The target is an alkylhydroperoxidase from Bacteroidales.

Target sequence: MKVNLNVPFMNYKGLVITKKVEGTDVEQEQLMKDVIAPILFSGEWRDERVNALSGDEKIRAYSLSLKIYQSTGDIEISAEEALMIKEAALVLSPGGYAQIVKLIDG

Starting minibinder sequence: MSLEDVAKKIFDRFLQLYLDQPLDEDAIIYILDDGNFNLLLDRSNYGALSLEKPIPRYFGGYEYIITTFEDGDYAVIRLAIRKLEDQ

Here is the predicted structure of the unmutated complex.
């Protein structure tokens, strides 16, 4: 399936979520790829005490994180990769999670 | 390593994930009476920080939870942290 993660998150008022660019007064849109890719790379969504990532899962998460981070438009993802993105998104608020799932599931 | 040093590492990691920036060396961090820590950032960062869900996480033998809220001109990142006992 094709997905484009170069889209910003929206807040509950329907306005684009931004962050402050360090050392400036400039605000930058908080893109979905820029939130999800670091989570996948770090393994942050897994509780190591309960459900540690396997070696295979670490390699797959690493590869997927880079594909997402380096993307500038549509990328091709498998059903397994889509599931991994949705699982990683569970560390986000309900609004953040729902926006990721809606983008992926269309 | 002190609990304060661990807290700074956790804050640095959190800021990298959600803001793509490091913890500033002159960042304003308050140590609360209950042992929790507050990091104060410009309020404009609250939208991005509020994307995080406050669930238990783990770092270097410590369990921690971050909550975020607005307070005046600040986005506040509150860190509750405890050391896990070895088995």
């Amino acid at each position: 399936m094709k997905v484009n993660l170069n889209v910003p998150f929206m807040n509950y008022k329907g306005l684009v979520i931004t962050k402050k660019v360090e050392g400036t007064d400039v605000e930058q849109e908080q893109l979905m790829k820029d939130v999800i890719a670091p989570i996948l790379f770090s393994g942050e969504w897994r509780d190591e005490r309960v459900n540690a990532l396997s070696g295979d899962e670490k390699i797959r998460a690493y590869s997927l994180s880079l594909k997402i981070y380096q993307s500038t438009g549509d990328i091709e993802i498998s059903a397994e990769e889509a599931l991994m993105i949705k699982e990683a998104a569970l560390v986000l608020s309900p609004g953040g999670y729902a926006q990721i799932v809606k983008l992926i599931d269309g | 390593m002190s609990l304060e040093d661990v807290a700074k590492k956790i804050f640095d990691r959190f800021l990298q994930l959600y803001l793509d920036q490091p913890l500033d060396e002159d960042a304003i961090i308050y140590i609360l009476d209950d042992g929790n820590f507050n990091l104060l950032l410009d309020r404009s960062n609250y939208g991005a920080l509020s994307l995080e869900k406050p669930i238990p996480r783990y770092f270097g033998g410590y369990e921690y939870i971050i909550t975020t809220f607005e307070d005046g001109d600040y986005a506040v990142i509150r860190l509750a942290i405890r050391k896990l006992e070895d088995q």

All structures and effects on binding described here are computed, not measured.

The first design makes the swap I55R in a binder loop, where the isoleucine rests against target V91. It outperforms the start in silico by a wide margin and becomes the template, the running best on which further swaps are made. R55 keeps the V91 contact and hydrogen-bonds to the backbone of target E44, while binder Y18 picks up target V35 and L92. Arginine probably fits because its stem can pack while its tip reaches a carbonyl.

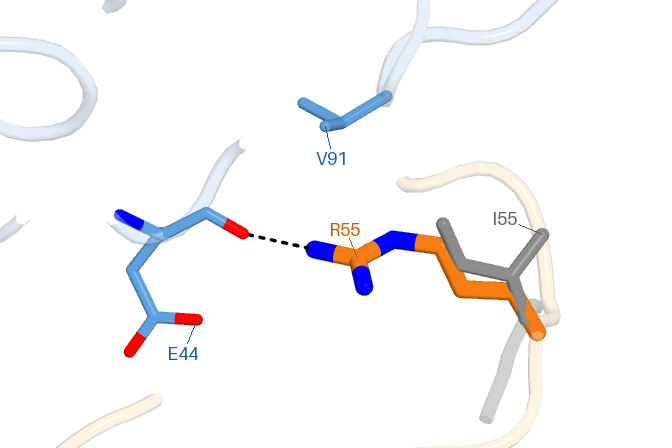
I55R beside target E44 and V91, with the old side chain gray, the new one orange and target residues blue. The close-ups each come from a single predicted structure, whose polar contacts are dashed; the text counts only contacts that most of the models share.

D24K/G61D changes two binder loop residues, neither in steady contact with the target. The pair is predicted to improve binding, and both swaps join the template. K24 grazes target E22, D61 finds no lasting partner, and binder Q21 gains a hydrogen bond to the backbone of target K20. Reversing a negative charge near E22 may help, though the swaps cannot be separated.

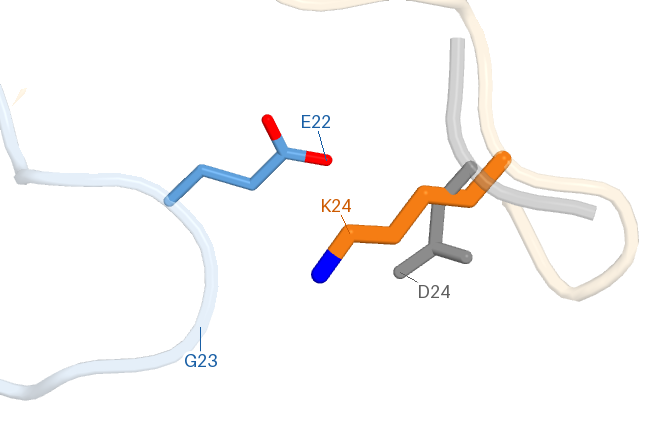
D24K near target E22 and G23.

R55I removes the arginine that touches target V91 and bonds to the E44 backbone. This ranks far worse than the template, so R55 stays. The isoleucine has no steady contact, and binder Q21 loses its bond to target K20. Binder R57 gains one to the V91 backbone, but that apparently cannot replace a long hydrogen-bond donor at 55.

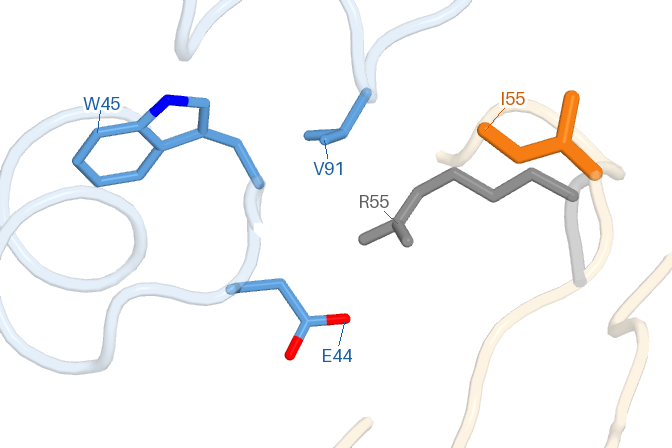
R55I with target E44, W45 and V91.

In Q21I/A48M, the outgoing glutamine bonds to the target's K20 backbone and lies against E22, and the alanine, in the binder's second helix, meets target Q30. The predicted loss is large. No reliable binding pose emerges, so I can only suggest that methionine crowds a tight spot, that the glutamine's bond is missed, or both.

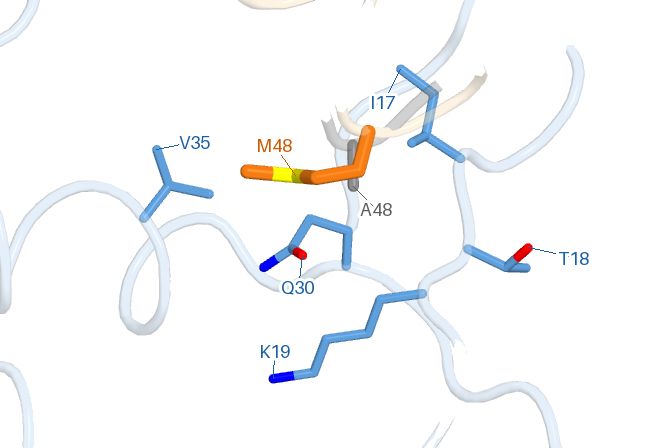
A48M among target I17, K19, Q30 and V35.

Q21N/R55N puts asparagine in place of two binder side chains that bond to the target backbone, at K20 and E44 respectively. It underperforms badly in silico and cannot be placed on the target with confidence. Asparagine can donate hydrogen bonds, but it may be too short to span these gaps.

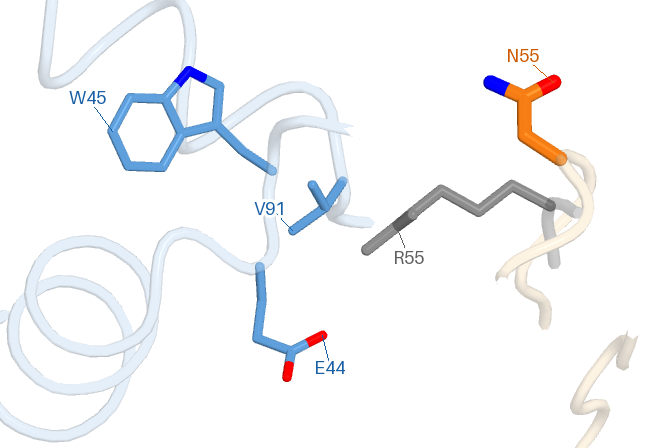
R55N laid onto the template's pose, near target E44, W45 and V91.

Next comes Y18F/A48N. Binder Y18, in the first helix, touches target V35 and L92 and bonds through its backbone to Q30, the target residue against which A48 sits. The swaps are predicted to impair binding severely, and the pose is uncertain. Either the missing hydroxyl or the larger, polar residue at 48 could be responsible.

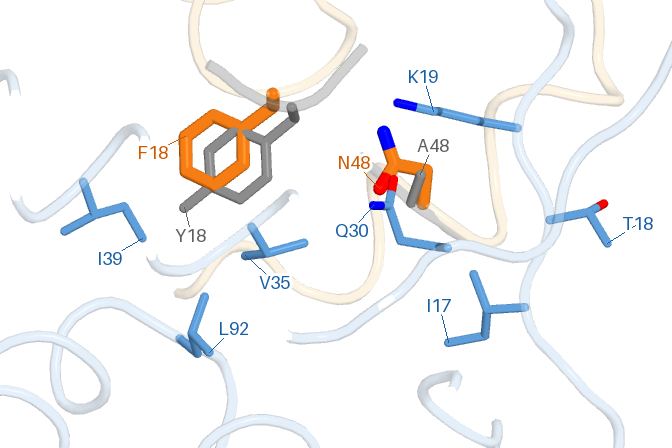
Y18F/A48N with target K19, Q30, V35, I39 and L92.

L51I alters a second-helix leucine that nestles against target F9 and I17 and shares a backbone hydrogen bond with target S93. The design ranks far worse. I51 keeps those contacts and even adds target L92, while binder Y18 loses L92. The contacts hardly explain so large a drop; perhaps branching next to the backbone suits this helix poorly.

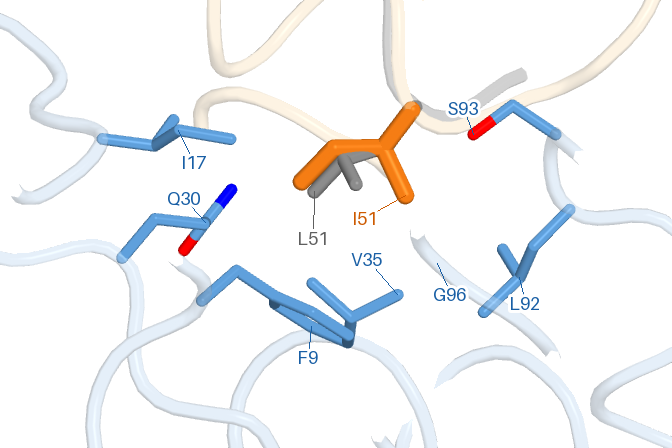
L51I against target F9, I17, L92 and S93.

Q21F/D42N changes two partners of target K20: Q21 bonds to its backbone, and D42, on the binder's second strand, forms a salt bridge with its side chain. Binding is predicted to diminish sharply. F21 still touches target E22 and N42 still touches K20, but both polar links are gone, and binder Y18 leaves target V35 and L92. Packing alone seems insufficient around this lysine.

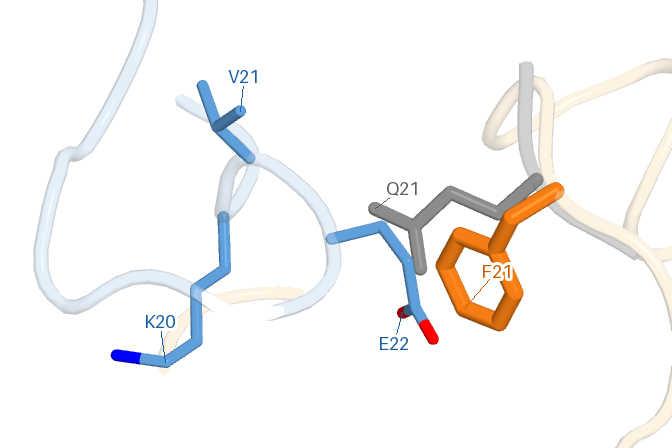
Q21F beside target K20, V21 and E22.

D20K/D42N again replaces the aspartate paired with target K20, along with a loop aspartate that only brushes target E22. The result is a large predicted loss. The binder's new K20 bonds to the backbone of target D34 but sits near the like charge of target K19, and N42 makes no salt bridge. Both D42N designs fare poorly, which casts suspicion on the lost charge without isolating it.

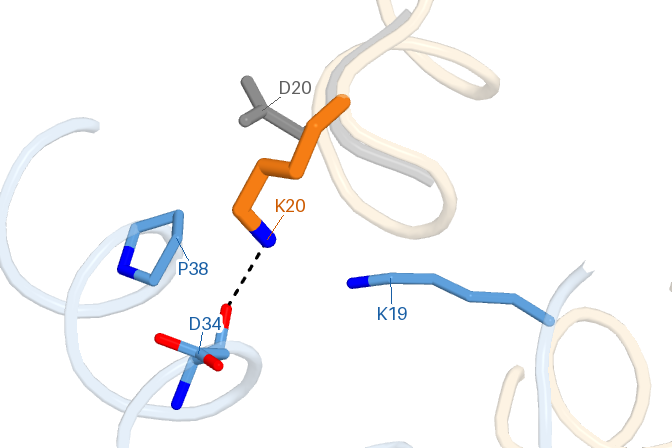
D20K near target K19, D34 and P38.

A48V, on its own, enlarges the binder residue facing target Q30. It underperforms the template heavily in silico. V48 reaches target K19 as well as Q30, but binder Y18 loses its bond to Q30 and its contact with V35, and binder Q21 loses its bond to target K20. The extra bulk likely wedges the surfaces apart, which would also fit the methionine and asparagine designs.

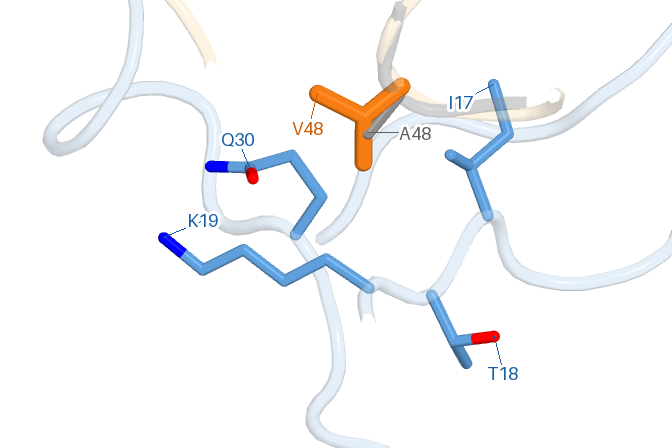
A48V with target I17, T18, K19 and Q30.

Y58F/L84M involves a third-strand tyrosine lying against target D47 and R49, and a loop leucine at the fringe of R49. It ranks about level with the template and is not carried forward. F58 keeps both contacts and M84 settles onto R49, though binder Q21 loses its bond to target K20. The hydroxyl at 58 looks dispensable as long as the ring remains.

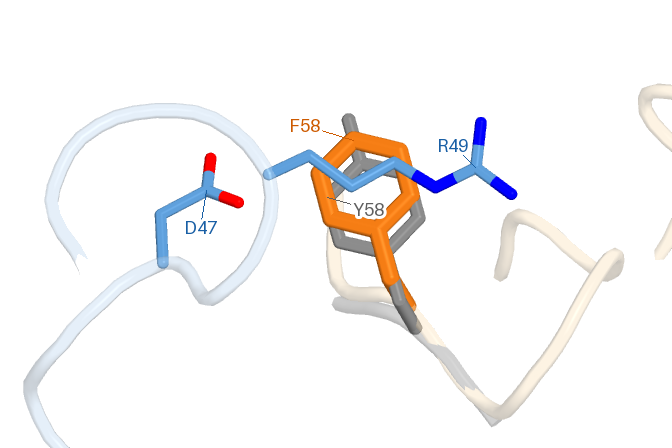
Y58F beside target D47 and R49.

D42E/L51F lengthens the acid paired with target K20 and enlarges the leucine on target F9 and I17. This is predicted to impair binding greatly, and no dependable pose is found. Phenylalanine may overfill the leucine's site, or glutamate may misplace the charge.

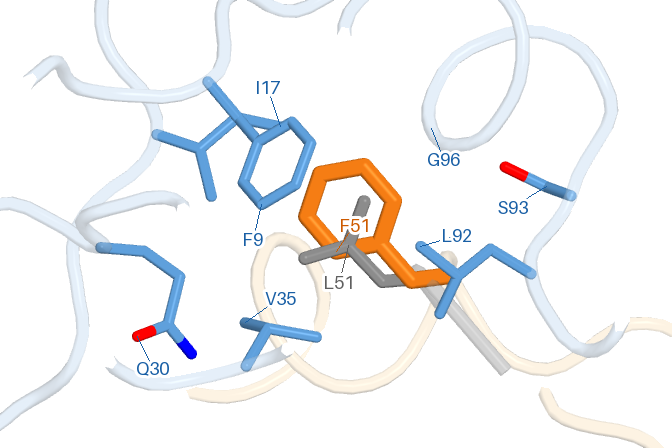
L51F among target F9, I17, V35 and L92.

K53N changes a loop lysine that leans on target L92 and pairs backbone to backbone with target V91. Predicted binding is essentially unchanged, and the template keeps its lysine. N53 preserves both interactions and also touches target S93. The main chain probably does the important work here.

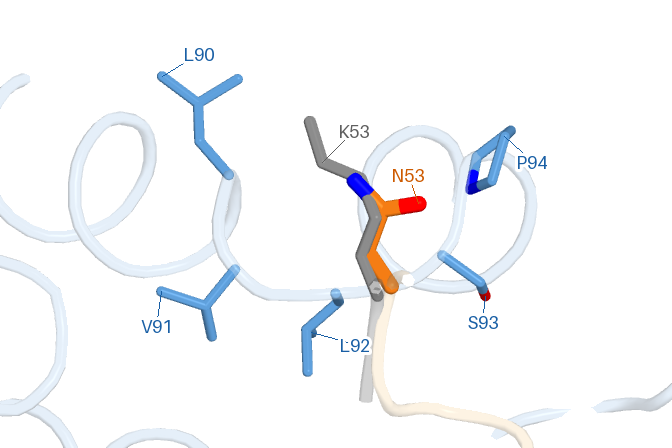
K53N along target V91, L92 and S93.

In L17I/E52V, the first-helix leucine contacts target P38 and E44, while the loop glutamate skims target V91 and S93. The pair is predicted to boost binding and becomes the new template. Binder I17 adds target S42, and V52 only grazes V91. Binder R13 gains a bond to the S42 backbone, and binder Y18 trades target V35 and L92 for I39 and a hydrogen bond to E44. The predicted gain may reflect a better-seated helix, the removal of a charge beside a hydrophobic residue, or both.

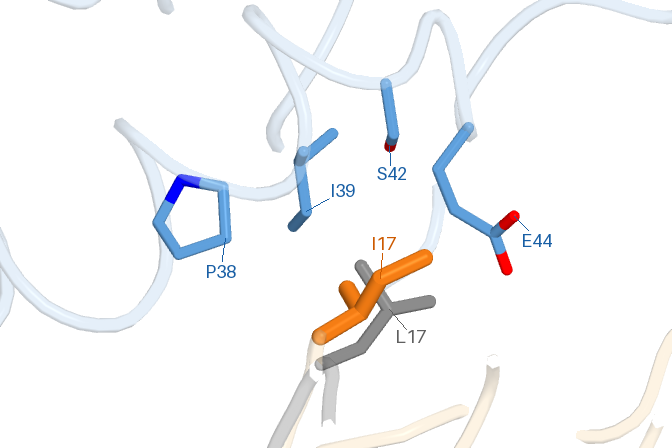
L17I with target P38, I39, S42 and E44.

L19R/L51H replaces a first-helix leucine in glancing contact with target K19 and the leucine seated on target F9 and I17. It ranks far below the new template, with no trustworthy pose. Arginine could be repelled by K19, and polar histidine is probably a poor match for the hydrophobic patch.

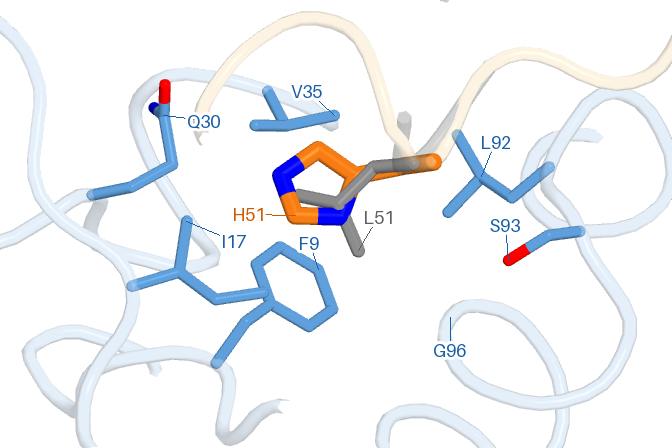
L51H among target F9, I17, L92 and S93.

S44Y/L84D swaps a second-helix serine touching target E27 and a loop leucine touching target R49. A large predicted loss follows. Y44 finds no stable contact and D84 scarcely reaches R49. Binder D61 loses the salt bridge it makes with R49 in the current template, and binder R13 loses its bond to target S42. Tyrosine may not fit where serine does, and a nearby acid evidently need not pair with an arginine.

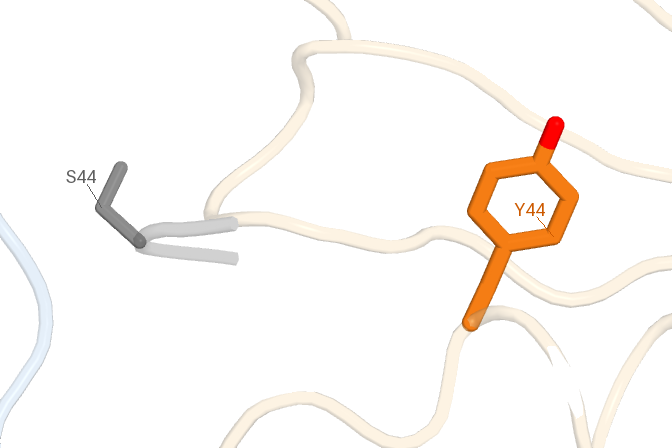
S44Y with the old binder laid onto the new pose and no target residue near enough to draw.

K24G/V52E changes two binder loop residues that lightly touch target E22 and V91, respectively. The design is predicted to diminish binding greatly. G24 makes no steady contact, and E52 again skims V91 and S93. Binder I17 loses target S42, and binder Y18 returns from target I39 and E44 to V35 and L92. That reversal hints that position 52 influences how the first helix sits, although glycine could also loosen its own loop.

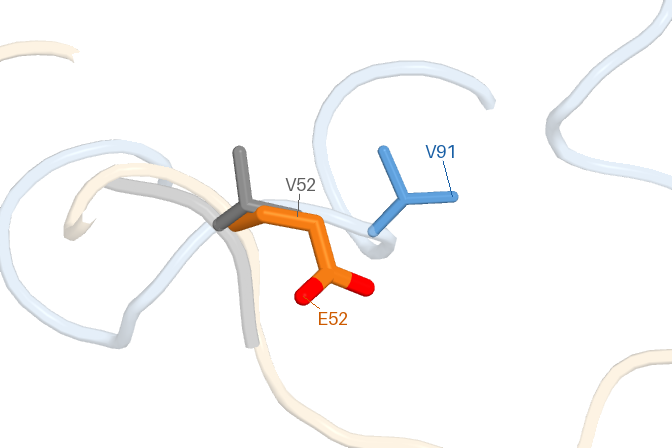
V52E beside target V91.

With R13Y/Y58A, the binder gives up a first-helix arginine that forms a salt bridge with target E44 and bonds to the S42 backbone, and a tyrosine spread over target D47, R49 and V50. It underperforms in silico by a wide margin. Y13 still hydrogen-bonds to E44 but carries no charge, A58 touches only R49, and binder D61 loses its salt bridge to R49. Lost charge pairing and lost ring surface plausibly both contribute.

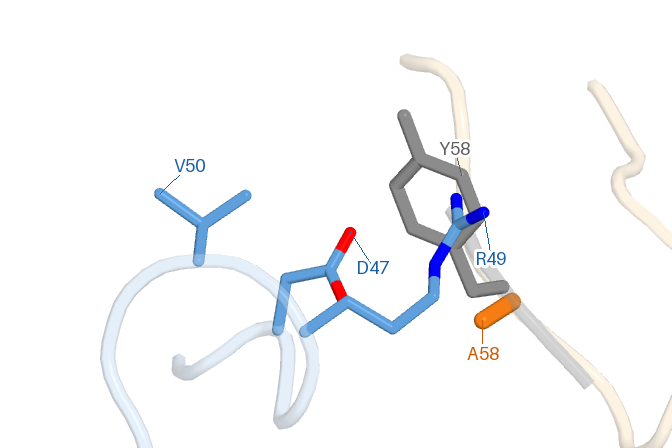
Y58A with target D47, R49 and V50.

The best design overall is the template carrying L17I/D24K/E52V/I55R/G61D, which ranks far better than the start and has a confidently predicted interface.

Final sequence: MSLEDVAKKIFDRFLQIYLDQPLKEDAIIYILDDGNFNLLLDRSNYGALSLVKPRPRYFGDYEYIITTFEDGDYAVIRLAIRKLEDQ

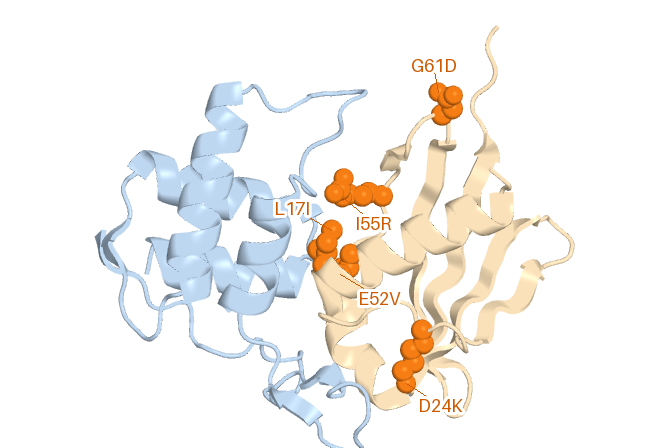
The whole final complex, with the target pale blue, the binder pale orange and side chains that differ from the start as orange spheres.

The predictions favor a binder that surrounds target E44 with positive charges and hydrogen-bond donors, here R13, Y18, R55 and R57. The clearest case is arginine at 55, which far outranks isoleucine in swaps made in both directions. They also favor a close fit along the binder's second helix, with a small alanine at 48 against target Q30 and leucine at 51 on target F9 and I17. Even valine at 48 or isoleucine at 51 brings a large predicted loss.

The other preferences rest on paired swaps and are less certain. Target K20 appears best served by aspartate at binder 42 and glutamine at 21, and the target's D47 to V50 loop by an aromatic ring at binder 58, an acid at 61 and a hydrophobic residue at 84. Isoleucine at binder 17 with valine at 52 is favored, as is lysine at 24 with aspartate at 61. Binder 53, which bonds through its backbone, accepts asparagine as a single swap. What the predictions discourage is added bulk at close contacts, shorter side chains where a donor must reach the target backbone, neutralized salt bridges, and positive charge beside target K19.